# A minibinder against a retroviral Gag p24 C-terminal domain, side chain by side chain

The target is the retroviral nucleocapsid Gag protein p24 C-terminal domain-containing protein from Sylvioidea.

Target sequence: MPTKDPRQSYITIKQSPSEPFLEFIDRLRGVVENQTEDQELQQRLILEVAQSNASDVCKRIILGLPVSSPPTLDLLIETCTKQVIMDPDEQWKWSGPRGQIAA

Starting minibinder, 68 residues: ESELKRILIKLLEVLLRIAKRRGNKDLERQVEDLLRRVDEIDGDDDDDYYDLFNGLEKIIIKLRRSRR

Computed backbone of the complex, before any changes:
Amino acid sequence: MPTKDPRQSYITIKQSPSEPFLEFIDRLRGVVENQTEDQELQQRLILEVAQSNASDVCKRIILGLPVSSPPTLDLLIETCTKQVIMDPDEQWKWSGPRGQIAA
Amino acid sequence: ESELKRILIKLLEVLLRIAKRRGNKDLERQVEDLLRRVDEIDGDDDDDYYDLFNGLEKIIIKLRRSRR
């Protein structure tokens, strides 16, 4: 068995640029659930690592959220899934006019 | 500074907030000690992060509560 290495820990799980946010969260959740049975702690750890280790696109989306308190994980998943589908390229210059296109 | 350092600090701050809310002064002090030790890391030495990560995991295990 490989040794426990921080590079295999939940703190190093990062979203790849081409990876859907939900799949990234699923990988992260699986590892965090092995670390603790405390559901509140699980949710907090997942939330912090997701915000820190999301792709640049998803981080930008998360920073734009109008929140006065920490967002929920459900909000991150919904927002990042919808925004990435709407603009699958990481080149925002090809997204066209600012918010003029309704889906 | 290292991306691992930033993540460790954020996670320790989460643990601190939870320890304070649950009234666990022992774990609160342990988290504060780890935060000070993380702040003292001056480079990207993985061995230093291993030790702090192990401390963080011990606090995660001890932070269990019987509440449902």

Every structure and outcome below was computed, not measured, so experiments could give a different picture of binding.

## The helix 1 and helix 3 faces over I11, L41 and L45

Round 1 combined F53Q+I60N, both in the binder's helix 3. F53 had packed on the target's I11, and I60 on its Y10, T36, L41 and L45. The modelled interface deteriorated. Neither new side chain could be placed with confidence. A likely reason is that both mutations put a polar amide where a greasy side chain had met a largely hydrophobic surface, though the pair can't be separated. The template stayed as it was.

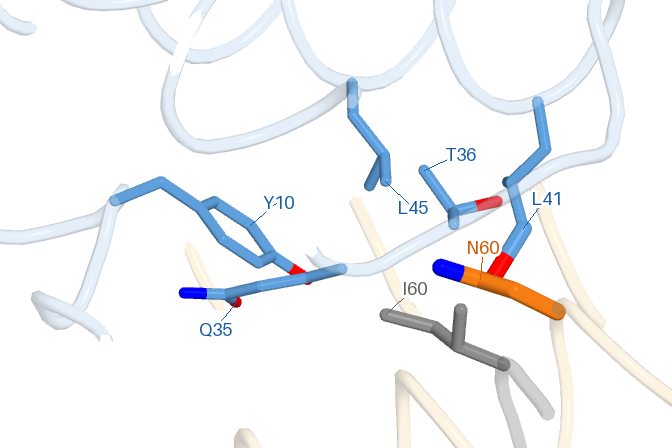
Close-up of I60N, with the old binder side chain in gray, the new one in orange and target residues Y10, Q35, T36, L41 and L45 in blue. The close-ups each come from a single predicted structure, whose polar contacts are dashed; the text counts only contacts that most of the models share.

Round 2 was a single mutation, L15F, in helix 1 of the binder. L15 made only light contact with the target's L41. Even so, the change was expected to hurt badly, and the model gave no reliable position for F15. The larger aromatic ring may simply not fit here. L15 was kept.

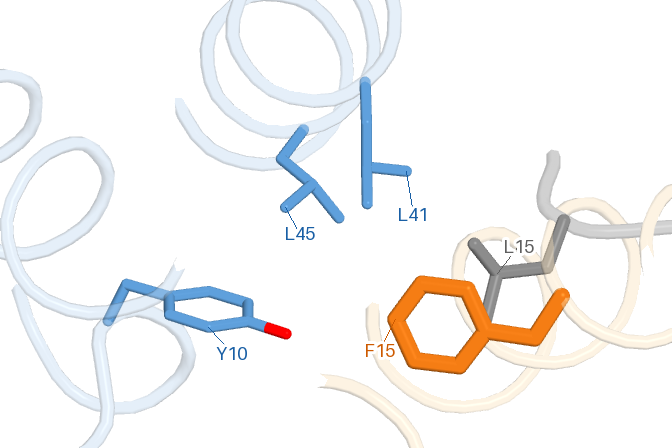
Close-up of L15F in the binder, with target residues Y10, L41 and L45.

Round 3 tried I7L, near the start of helix 1. I7 had packed on I11 and S52 of the target. The modelled interface improved, and I7L was carried forward. L7 still covered I11 but now met V49 instead of S52, while the binder's I18 gained a contact with the target's E40. Leucine probably suits this spot because it trades a polar neighbor for a hydrophobic one.

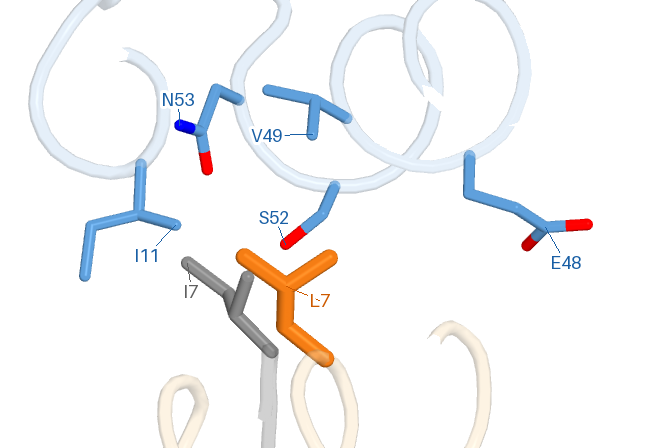
Close-up of I7L in the binder, with target residues I11, E48, V49, S52 and N53.

Round 4 returned to helix 3 with E57R+I60H. E57 lightly touched the target's K4 and Q35, whereas I60 was packed against Q35, T36, L41 and L45. The pair was predicted to be much worse, with no dependable placement for either residue. Histidine is more polar than isoleucine and may be a poor match for L41 and L45, but E57R could share the blame. Neither mutation was kept.

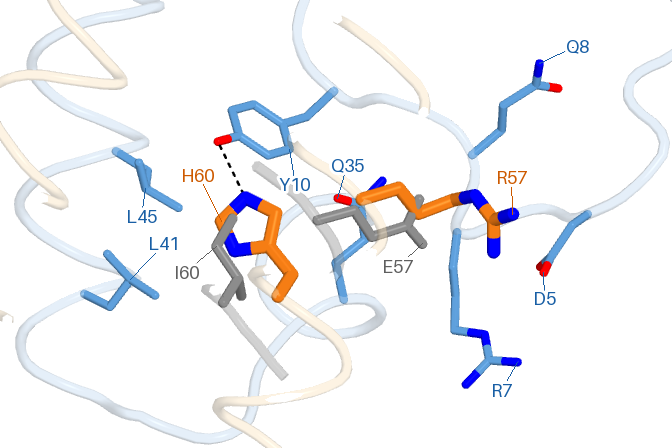
Close-up of E57R and I60H in the binder, with target residues including Y10, Q35, L41 and L45.

## The charged stretch by R44 and E48

Round 5 paired R17E in helix 1 with I60V in helix 3. R17 had no steady partner on the target, though the target's positively charged R44 lay close to it in the starting model. I60 still packed on Q35, T36, L41 and L45. This pair was expected to help, and both mutations entered the template. E17 formed a salt bridge with R44, and V60 kept T36 and L45. Elsewhere, the binder's L4 reached I11, and F53 added S9 and Y10. Swapping like charges for opposite ones at position 17 is the plainest explanation, but the rounds don't isolate it from I60V.

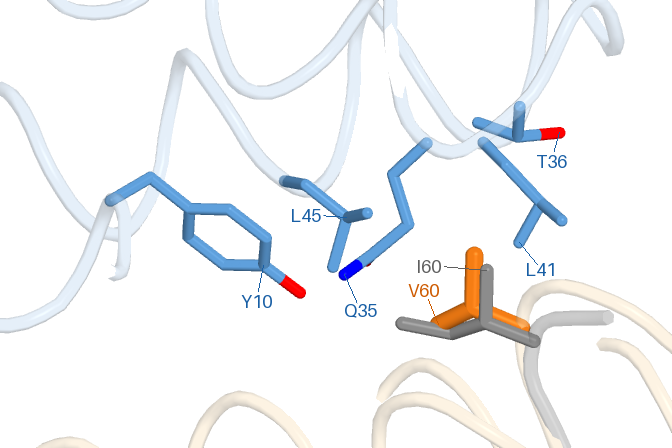
Close-up of I60V in the binder, with target residues Y10, Q35, T36, L41 and L45.

Round 6 tested K10R, one more change in helix 1. K10 only grazed the target's E48. The prediction hardly moved, so the template was unchanged. R10 grazed E48 and S52, which is little more than K10 had done, and both side chains carry the same positive charge.

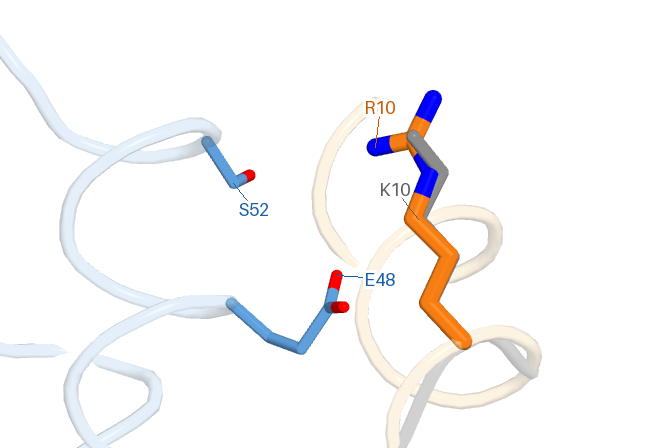
Close-up of K10R in the binder, with target residues E48 and S52.

Round 7 joined E13R in helix 1 to K58N in helix 3. Neither original residue had a steady contact with the target. No real change was predicted, and the template stood. R13 and N58 found no steady partners either, which fits positions that take little part in the interface.

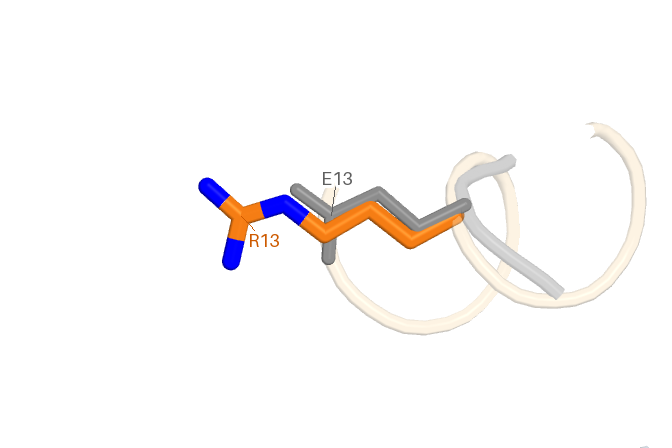
Close-up of E13R in the binder, where no target residue lies close enough to be drawn.

Round 8 brought back K10R, now with Y50A in helix 3. K10 had its light touch on E48, and Y50 packed on the target's P6 and T12. The modelled interface came out level, and neither mutation was kept. R10 now made a salt bridge with E48, while A50 held P6 but lost T12. A small gain and a small loss may have cancelled, or neither may matter much.

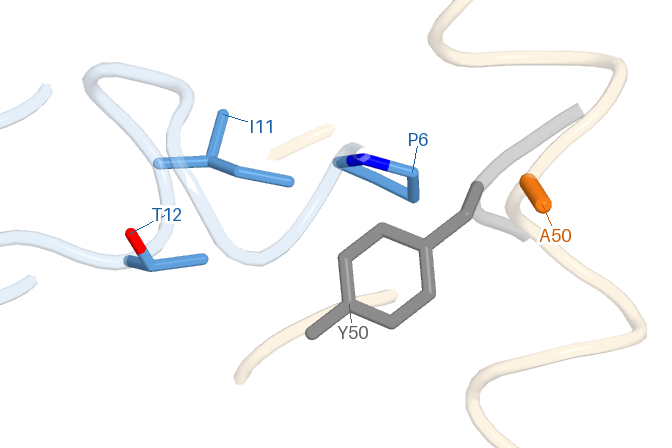
Close-up of Y50A in the binder, with target residues P6, I11 and T12.

## The surface around P6, I11 and V49

Round 9 changed L7W+Y50K. L7 was packed on the target's I11 and V49, and Y50 on P6 and T12. The pair was expected to hurt severely, and neither new side chain settled into a trustworthy position. Tryptophan is much bulkier than leucine and may not fit over I11 and V49. Y50K remains a possible contributor, even though losing the tyrosine to alanine had cost little in round 8. The template was retained.

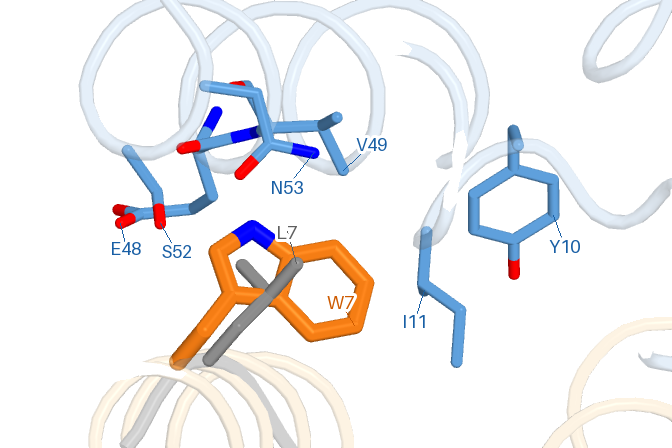
Close-up of L7W in the binder, laid onto the earlier design's pose, with target residues Y10, I11, E48, V49, S52 and N53.

Round 10 put K10R together with F53I. K10 still only brushed E48, and F53 packed on S9, Y10 and I11 of the target. The modelled interface improved, and both mutations were carried forward. R10 formed a salt bridge with E48, and I53 packed on P6 and I11. The binder's E3 also paired with the target's K59, L7 regained S52 and L8 met I11, although L4 let go of I11. K10R alone had changed little on this same template, so the gain probably depends on F53I, alone or in combination. The smaller aliphatic side chain may let the helices sit better on I11.

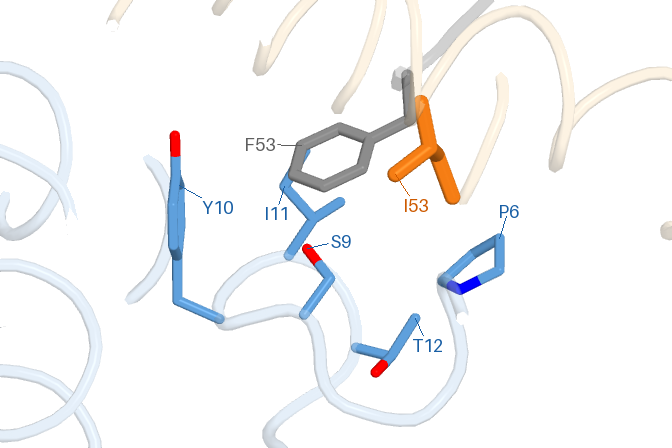
Close-up of F53I in the binder, with target residues P6, S9, Y10, I11 and T12.

## From the K59 corner to the L45 patch

Round 11 tested E3Q at the start of helix 1, where E3 made a salt bridge with the target's K59. The outcome was a near tie, and E3 stayed. Q3 gave up the charge pairing, but its side chain hydrogen-bonded to the backbone of S52. One polar contact may have made up for the other.

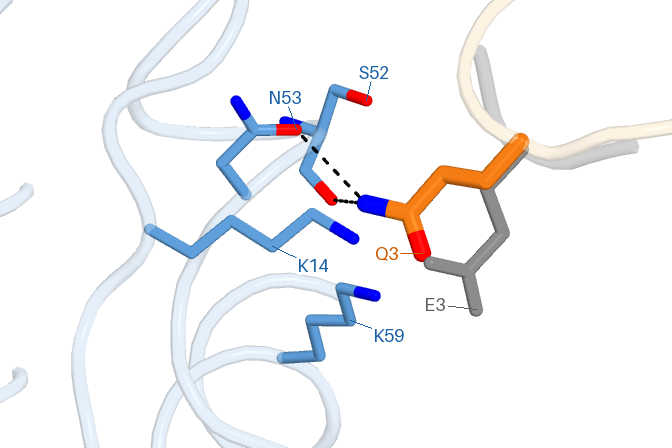
Close-up of E3Q in the binder, with target residues K14, S52, N53 and K59.

Round 12 combined R22A in helix 1 with V60F in helix 3. R22 held salt bridges with the target's D38 and E40, and V60 packed on T36 and L45. A large loss was predicted, and the template was left alone. A22 had no steady contact, whereas F60 packed on Y10, L41 and L45. Around them, the binder's L15 gained L41 and R64 gained E37, but I18 lost E40 and L63 lost L41. Losing a positive charge beside two acids is a likely cause, though V60F was not tested apart from it.

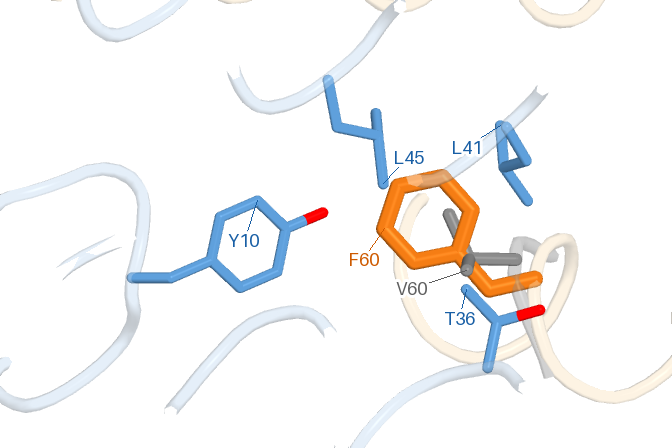
Close-up of V60F in the binder, with target residues Y10, T36, L41 and L45.

Round 13 tried L52F+L56I in helix 3. L52 had no steady target contact, and L56 packed on I11. The prediction was essentially flat, so neither was adopted. F52 still touched nothing steadily and I56 stayed on I11, while the binder's L11 lost L45. Leucine and isoleucine are similar enough in size and greasiness to serve alike at position 56.

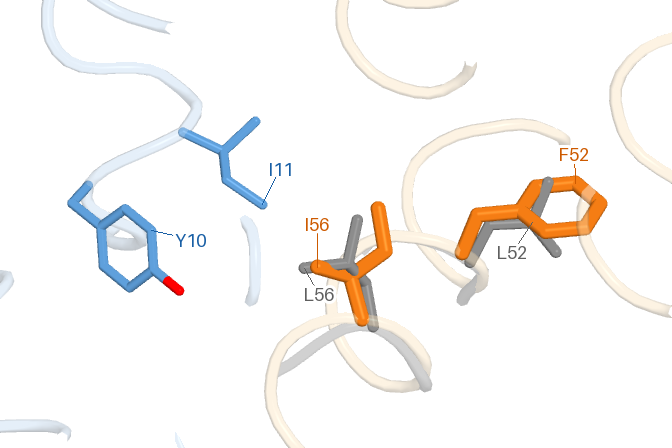
Close-up of L52F and L56I in the binder, with target residues Y10 and I11.

## The acidic rim of E37, D38 and E40, and the ends of the helices

Round 14 made N54G+R64A, both in helix 3. N54 lightly touched the target's K4 and P6, and R64 formed a salt bridge with E37. The modelled interface improved, and both mutations joined the template. G54 had no steady contact, and A64 packed on D38. The binder's D46 gained a salt bridge with K14 and Y50 regained T12, while V60 lost T36. The contacts don't clearly explain the gain, since a salt bridge was given up at the mutated site itself.

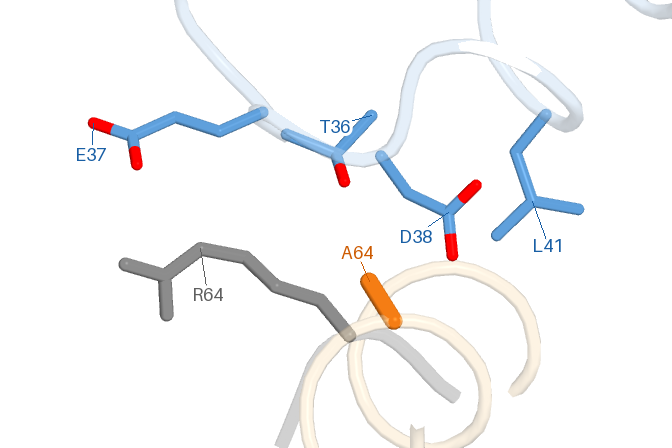
Close-up of R64A in the binder, with target residues T36, E37, D38 and L41.

Round 15 set E3Q beside I41L, the latter in a binder loop. E3 was again paired with the target's K59, and the binder's I41 had no steady contact. The two designs were predicted to be about equal, and the template did not change. Q3's side chain hydrogen-bonded to the S52 backbone, and the binder's new L41 still touched nothing steadily. As before, one polar contact seems to have stood in for another.

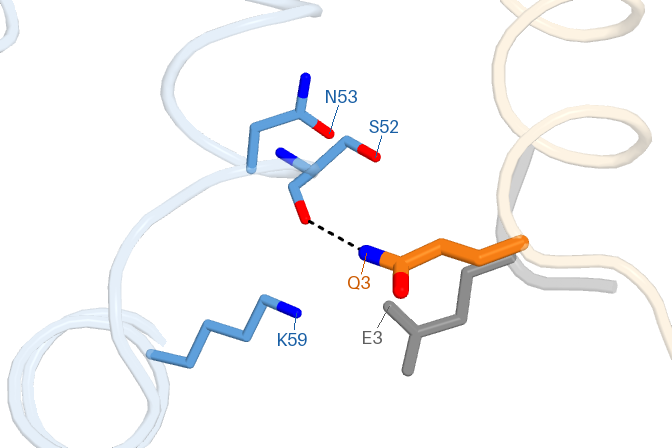
Close-up of E3Q in the binder, with target residues S52, N53 and K59.

Round 16 changed L4A in helix 1 and E57L in helix 3. L4 just reached I11, while E57 hydrogen-bonded to the target's S9 and Q35 and packed on Y10. The computed outcome was far worse, and both originals were kept. A4 had no steady contact. L57 still packed on S9 and Y10 but had lost the hydrogen bonds, and E3 switched to K14. Leucine can't satisfy polar partners as glutamate does, which may explain much of the drop, though L4A could have added to it.

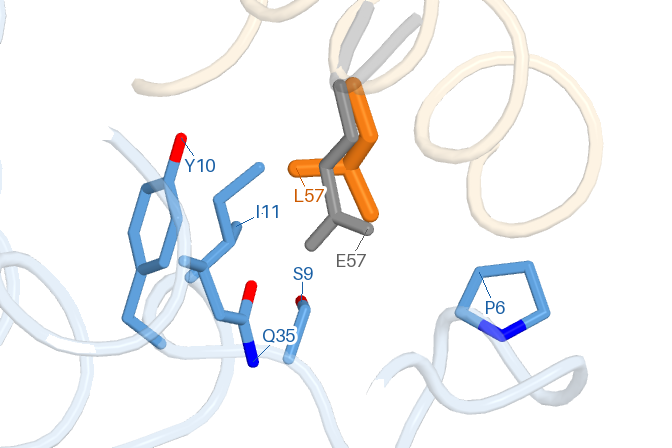
Close-up of E57L in the binder, with target residues P6, S9, Y10, I11 and Q35.

Round 17 was E3Q by itself on the current template, where E3 paired with K59. Again there was no meaningful predicted difference, and E3 remained. This time Q3 made only light contacts with K14, S52 and K59. The salt bridge at this end of the helix probably contributes little.

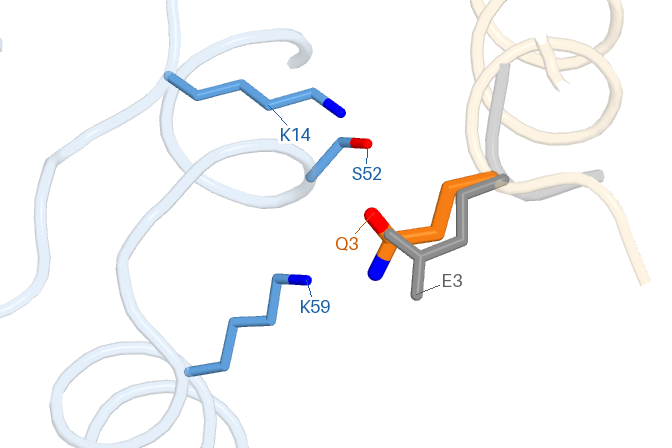
Close-up of E3Q in the binder, with target residues K14, S52 and K59.

Round 18 paired K25R in helix 2 with R67S in the loop near the end of the chain. K25 had no steady contact, and R67 formed a salt bridge with the target's E40. The modelled interface held steady, and neither mutation was taken up. R25 also lacked a steady contact, while S67 hydrogen-bonded to D38. That new polar contact may have offset the lost charge pairing.

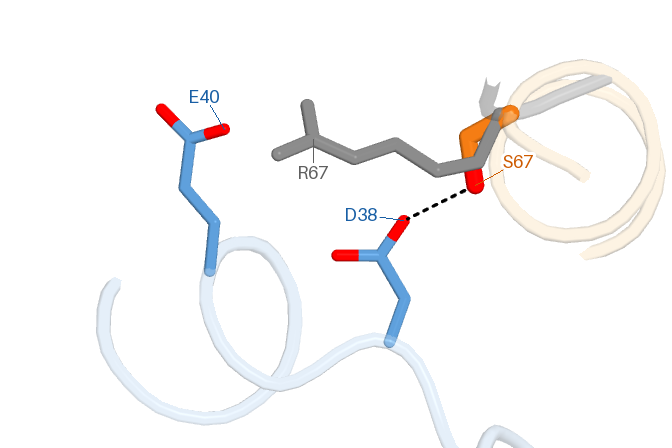
Close-up of R67S in the binder, with target residues D38 and E40.

## What this target wants from a binder

The best design overall was the one from round 14, carrying I7L, K10R, R17E, F53I, N54G, I60V and R64A. It is predicted to be far better than the starting design.

Final minibinder: ESELKRLLIRLLEVLLEIAKRRGNKDLERQVEDLLRRVDEIDGDDDDDYYDLIGGLEKIVIKLARSRR

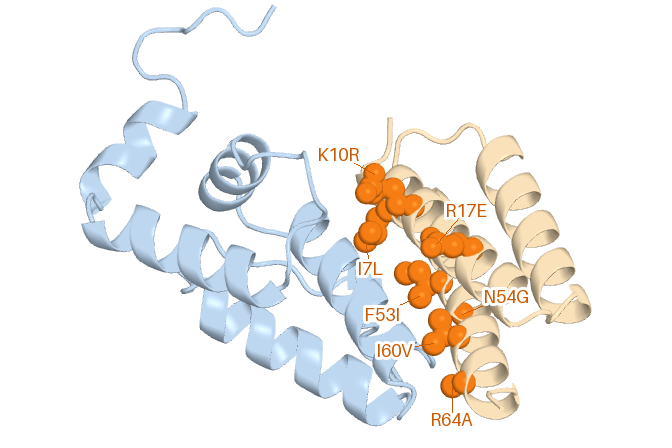
The whole final complex, with the target in pale blue, the binder in pale orange and the side chains that differ from the start as orange spheres.

The predictions favor a greasy core of modest size. Position 7 does best with leucine over I11 and V49, and position 15 should stay leucine, since phenylalanine alone was expected to hurt badly. Position 53 suits isoleucine near I11. Position 60 suits valine or isoleucine near L45; asparagine, histidine and phenylalanine all appeared in losing pairs there, so the case against each is suggestive, not proven.

Around that core, charge should be matched to the target. Glutamate at 17 answers R44, arginine at 10 can pair with E48, and arginine at 22 faces D38 and E40. Glutamate at 57 seems worth keeping for S9 and Q35, as both arginine and leucine there came with large predicted losses, each alongside another mutation.

Not every polar contact is precious. Glutamine did as well as glutamate at 3, and the R64 and R67 salt bridges were given up without predicted harm. What to avoid, on this evidence, is extra bulk at 15 and probably at 7, polar side chains at 60, and the loss of positive charge at 22.